Interviewer: The target is a DUF4143 domain-containing protein from Mycoplasma.

Its sequence is: MLDLSPAKIQRDLNLYGLLFESLVIRDLKVYSRAMDAKIYHYQDYLDNEIDVVIELKDGDWCAFEIKLGSNKVDEAAGTLNKTISNIIKNNNRPPILKCVIVGFGNVIYKREDGILVVPINALKD

The starting minibinder is: NEEDEEEEERLAGLSSAVRVVAREIREIRRERRRRRSARERREREKAPRFAERAERENGARIREF

Designer: All structures and binding effects here are computed, not measured.

Interviewer: What does V18D/A47L/N58G do to the binder?

Designer: It is predicted to weaken binding greatly. Binder Val18, in helix 2, rests against target Asp27 and Leu28, so aspartate could bring acid against acid. The variant has no reliable modelled placement, however, so the cause is uncertain.

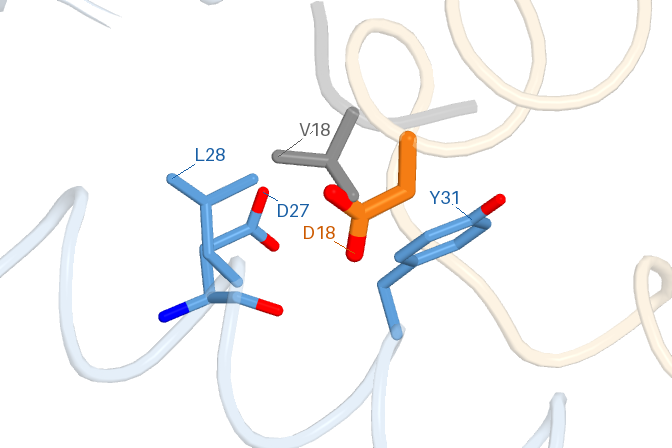
Binder V18D with target Asp27, Leu28 and Tyr31, showing the old side chain in gray, the new in orange and target residues in blue. Here and below, any dashes link polar atoms that lie close in one sampled model; the text goes by what most predictions agree on, which may be fewer bonds.

Interviewer: And L14K/V21L/R44Q?

Designer: That is expected to hurt. Binder loop residue Leu14 lies against target Asp27, Val30 and Tyr31, while lysine keeps only Val30, and neighbouring binder Ser15 loses its backbone hydrogen bond. Leu21 still meets target Phe64, and Gln44 replaces a salt bridge to target Asp60 with hydrogen bonding. The loosened loop may contribute.

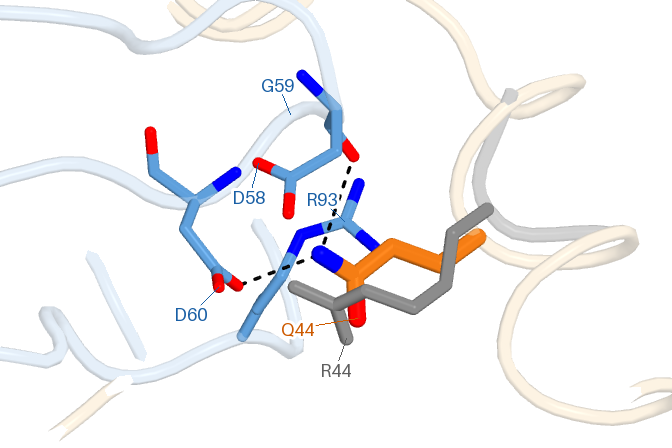
Binder R44Q with target Asp58, Asp60 and Arg93.

Interviewer: How about V18H/R32F/R44Q?

Designer: Binding is predicted to diminish sharply. Histidine may fit poorly where binder Val18 meets target Asp27 and Leu28, but without a dependable structure the substitutions cannot be disentangled.

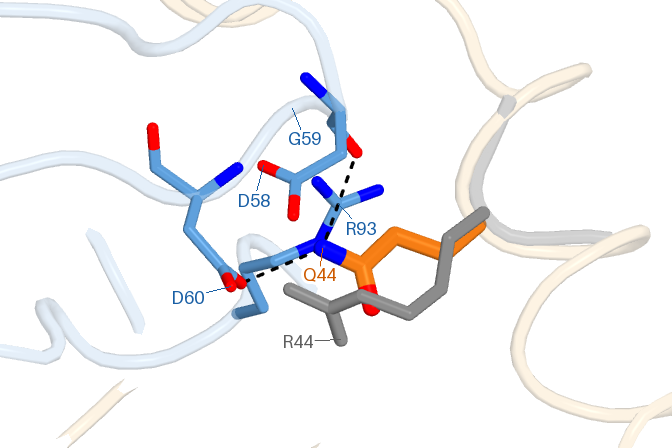
Binder R44Q beside target Asp58, Gly59, Asp60 and Arg93.

Interviewer: What happens with S16P/R44E/F65L?

Designer: It is predicted to improve binding and becomes the baseline. Binder Pro16 keeps touching target Asn121 at the start of helix 2, where proline often fits. Glu44 gives up the salt bridge to target Asp60, but replaces a like-charge approach to target Arg93 with a backbone hydrogen bond. Leu65 loses target Ile25 and Lys29, yet retains Ile39, Tyr40, His41 and Val52. No single substitution can take the credit.

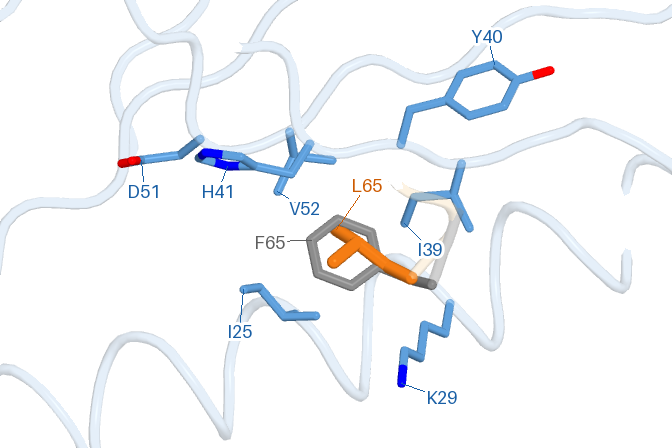
Binder F65L with target Ile25, Lys29, Ile39, Tyr40, His41 and Val52.

Interviewer: What about R29Q/R32K/N58I?

Designer: This is predicted to be tolerated, with little change, so the baseline stays. Binder Gln29 turns a salt bridge with target Asp58 into a hydrogen bond, and Lys32 keeps the bridge to target Asp60. Ile58 adds packing against target Asp44, Ile87 and Asn90, perhaps offset by packing lost at binder positions 32, 54 and 57.

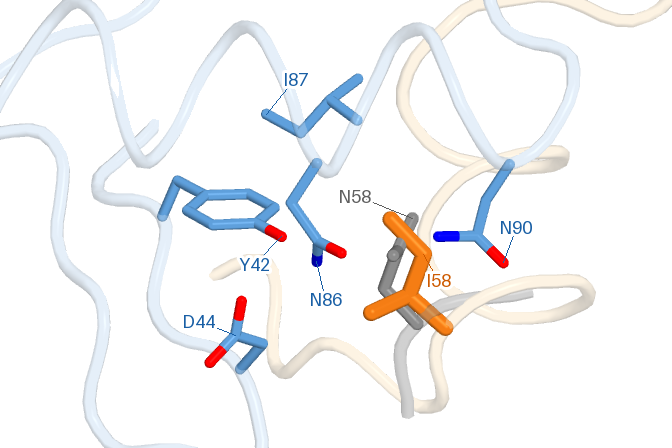
Binder N58I with target Asp44, Ile87 and Asn90.

Interviewer: And A22L/E44D/I62D?

Designer: It is predicted to be very damaging, and no trustworthy complex emerges. Binder Ile62 lies on target Tyr40 and Tyr42, an aromatic surface probably ill suited to aspartate. Leu22 might also crowd target Tyr31.

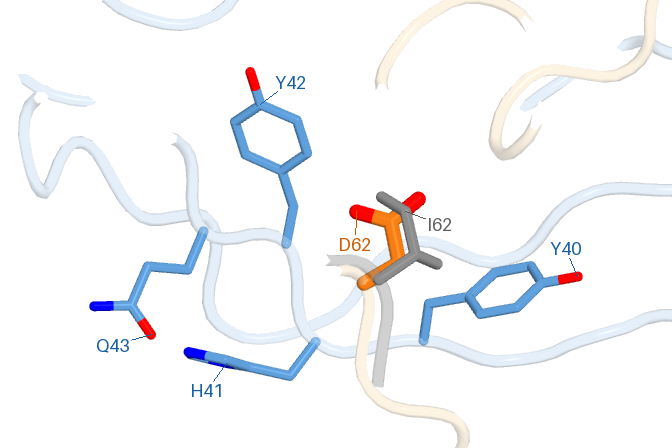
Binder I62D with target Tyr40 and Tyr42.

Interviewer: How does F50K/R53Y/A60V fare?

Designer: It is predicted to impair binding. Binder Phe50, in helix 4, nestles among target Tyr42, Val53, Glu55, Trp61 and Ile87. Lysine finds no lasting contact, suggesting that this largely hydrophobic pocket prefers a nonpolar ring. Tyr53 only grazes the target, Val60 loses target Asp44, and binder Arg49 loses its salt bridge to target Glu55.

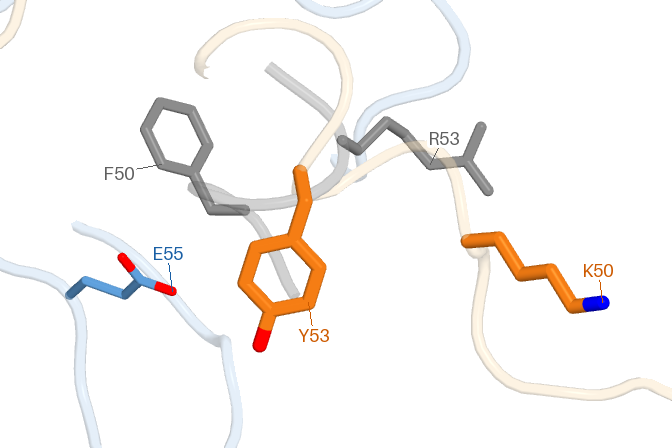
Binder F50K/R53Y near target Glu55, with the old binder laid onto the new pose.

Interviewer: What of P16N/E24Y/I25P/E64D?

Designer: That is expected to hurt badly. Binder Ile25 sits within helix 2 against target Tyr31, Cys62 and Leu97. Proline there could disrupt both helix and packing, though the modelled placement is too uncertain to confirm it.

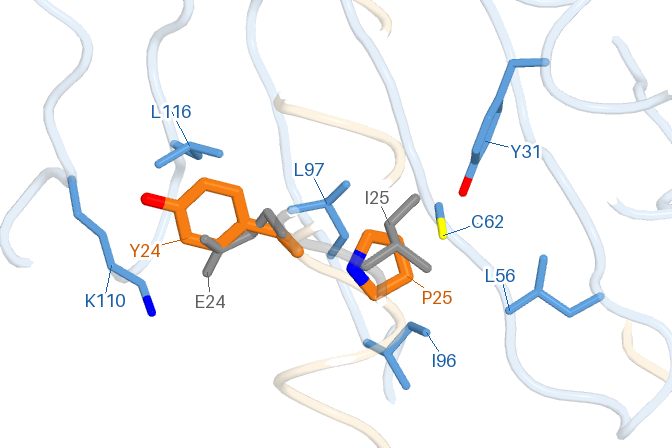
Binder I25P/E24Y with target Tyr31, Cys62, Leu97 and Leu116.

Interviewer: And E7S/I25L/I62N/L65K?

Designer: Predicted binding weakens greatly. Binder Leu25 still reaches target Tyr31 and Cys62, but Asn62 and Lys65 make no stable contact, and the backbone pairing with target Ile39 disappears. Polar side chains probably cannot hold the binder's tail on the surface around target Tyr40.

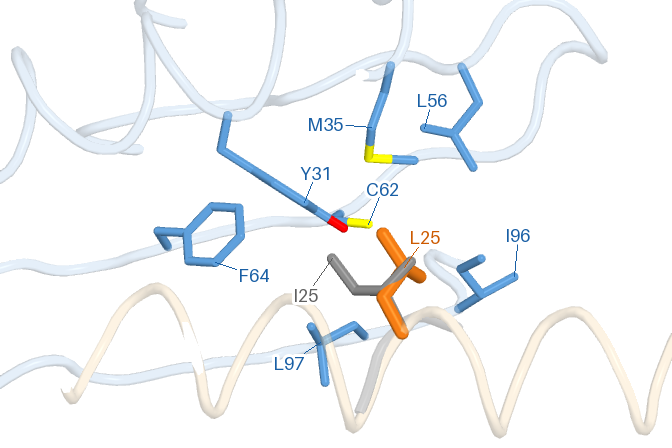
Binder I25L with target Tyr31, Met35, Cys62, Ile96 and Leu97.

Interviewer: What does L14I/R29N/R63I do?

Designer: It is predicted to diminish binding. Binder Ile14, branched closer to the backbone than leucine, loses target Tyr31. Asn29 seems too short to replace arginine's packing and its salt bridge to target Asp58. Ile63 preserves the backbone pairing with target His41.

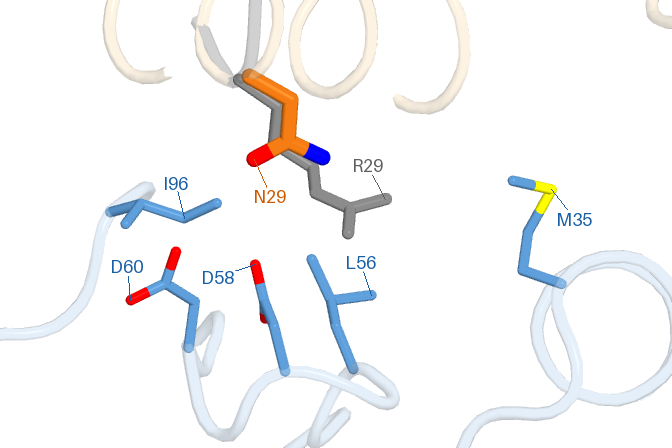
Binder R29N with target Leu56, Asp58, Asp60 and Ile96.

Interviewer: How about P16M/V20L/E24P?

Designer: This is predicted to impair binding severely. Binder Met16 loses target Asn121, Leu20 trades target Val118 for Ala122, and Pro24 only brushes target Leu116. A proline in the middle of helix 2 plausibly distorts it, although its effect is not isolated.

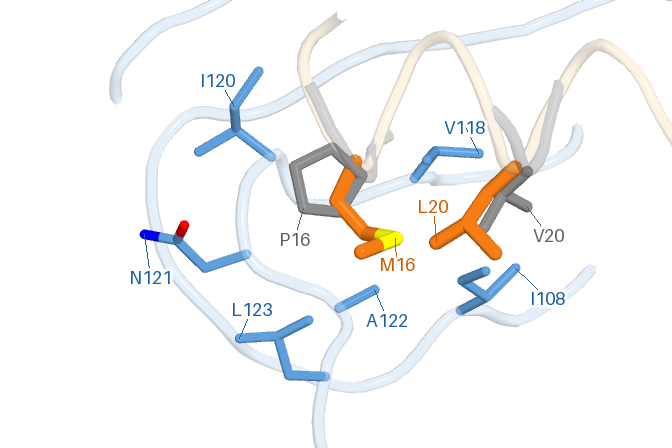
Binder V20L/P16M with target Ile108, Val118, Asn121 and Ala122.

Interviewer: And L14I/A22V/A51Y/R53Q?

Designer: The combination is expected to hurt. Binder Ile14 again misses target Tyr31, while the larger Val22 and Tyr51 gain no new partners. Gln53 keeps target Asn92 but loses Asn91, and binder Arg49 no longer bridges to target Glu55.

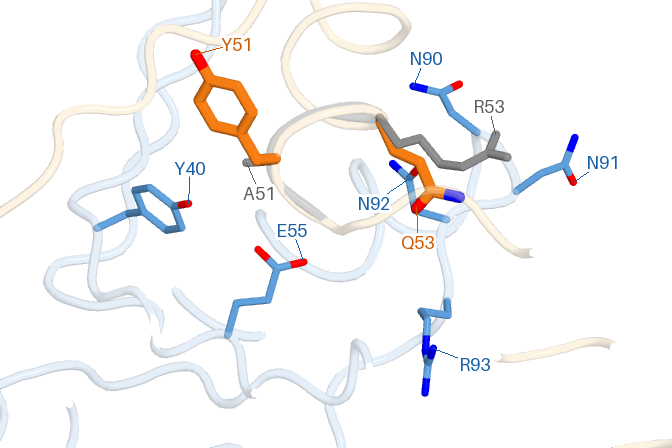
Binder R53Q/A51Y with target Tyr40, Glu55, Asn91 and Asn92.

Interviewer: What happens with E7V/E45W/A47S/R63E?

Designer: It is predicted to weaken binding. Binder Val7 gains packing on target Met35, but Trp45 finds no steady partner. Glu63 keeps its backbone bond to target His41 without the packing, and binder Leu14 slips off target Tyr31. These contacts point to no clear single cause.

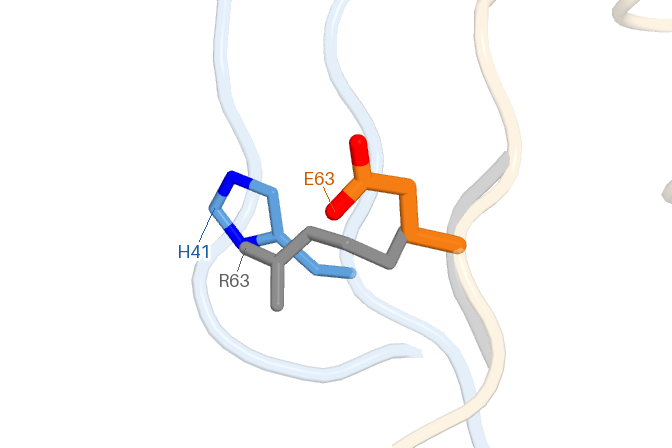
Binder R63E with target His41.

Interviewer: And with L14N/P16F/F50R/R61S?

Designer: That is predicted to be highly damaging. Binder Phe16 gains packing, but Asn14 barely reaches target Val30, Arg50 leaves the hydrophobic pocket, and Ser61 loses the backbone pairing with target Gln43. The local gain apparently cannot offset such widespread losses.

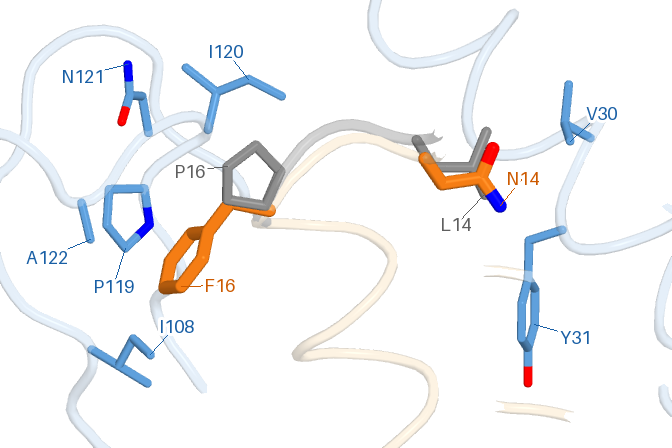
Binder P16F/L14N with target Val30, Tyr31, Ile108, Ile120, Asn121 and Ala122.

Interviewer: How does V20I/R29Q/I62V/R63T fare?

Designer: It is predicted to strengthen binding and becomes the baseline. Binder Ile20 keeps target Ile108 and exchanges Val118 for Ala122 and Lys124. Gln29 hydrogen-bonds to target Asp58 and Asp60, a good match for an amide. Val62 loses target Tyr42 but holds Tyr40, and Thr63 stays paired with target His41. Both are beta-branched, which suits a strand. R29Q also appears in the earlier neutral variant, so the gain belongs to the combination.

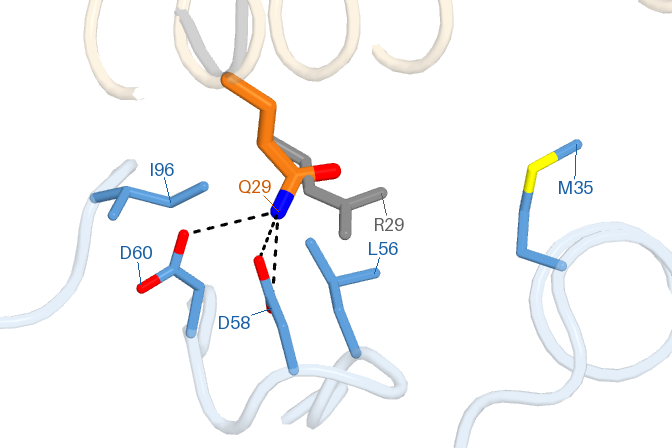
Binder R29Q with target Leu56, Asp58 and Asp60.

Interviewer: What about R23K/Q29E/F50Y/A60L?

Designer: It is expected to hurt considerably. Binder Glu29 puts negative charge beside target Asp58 and Asp60, probably turning hydrogen bonding into repulsion. Tyr50 loses target Tyr40, Tyr42 and Ile87, perhaps because its hydroxyl fits poorly. Lys23 and Leu60 keep their predecessors' contacts.

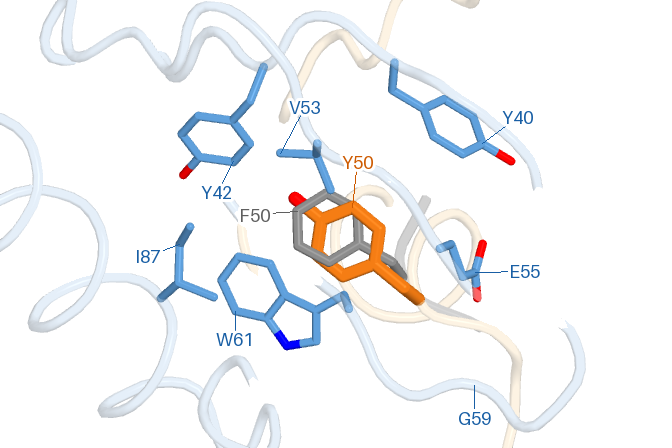
Binder F50Y with target Tyr40, Tyr42, Val53, Glu55, Trp61 and Ile87.

Interviewer: Which design is best overall?

Designer: The one combining S16P/R44E/F65L with V20I/R29Q/I62V/R63T. It is predicted to bind far better than the start, with a confidently modelled interface.

Its sequence is: NEEDEEEEERLAGLSPAVRIVAREIREIQRERRRRRSARERREEEKAPRFAERAERENGARVTEL

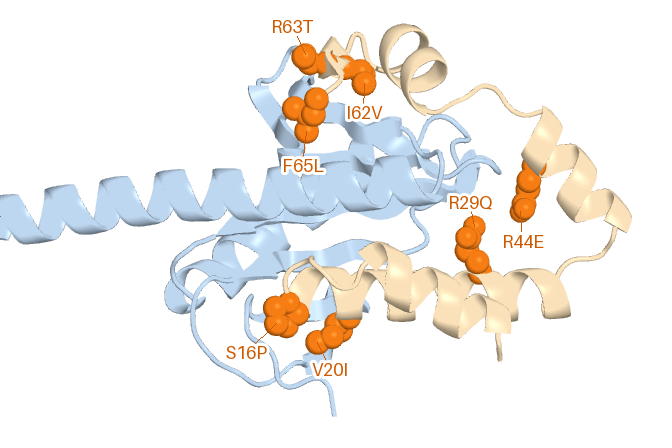
The final complex, with the target pale blue, the binder pale orange and side chains that differ from the start as orange spheres.

Interviewer: What does this target want from a binder?

Designer: The substitutions come in groups, so preferences at single positions are inferred. The predictions favor a hydrophobic face on binder helix 2, with Val18, Ile20, Val21, Ala22 and Ile25 covering target Leu28, Tyr31, Phe64, Leu97 and Ile108. They also favor binder Leu14 reaching target Tyr31, Phe50 filling the pocket by target Val53 and Trp61, and glutamine or arginine at position 29 facing target Asp58. The binder's terminal strand pairs through its backbone with target Ile39, His41 and Gln43, supported by nonpolar side chains at binder positions 62 and 65.

In the binder, the predictions disfavor proline in the middle of helix 2, though it is accepted at the start. They also argue against an acid or a short amide at 29, isoleucine at 14, tyrosine at 50, and polar or charged replacements at 14, 18, 50, 62 and 65.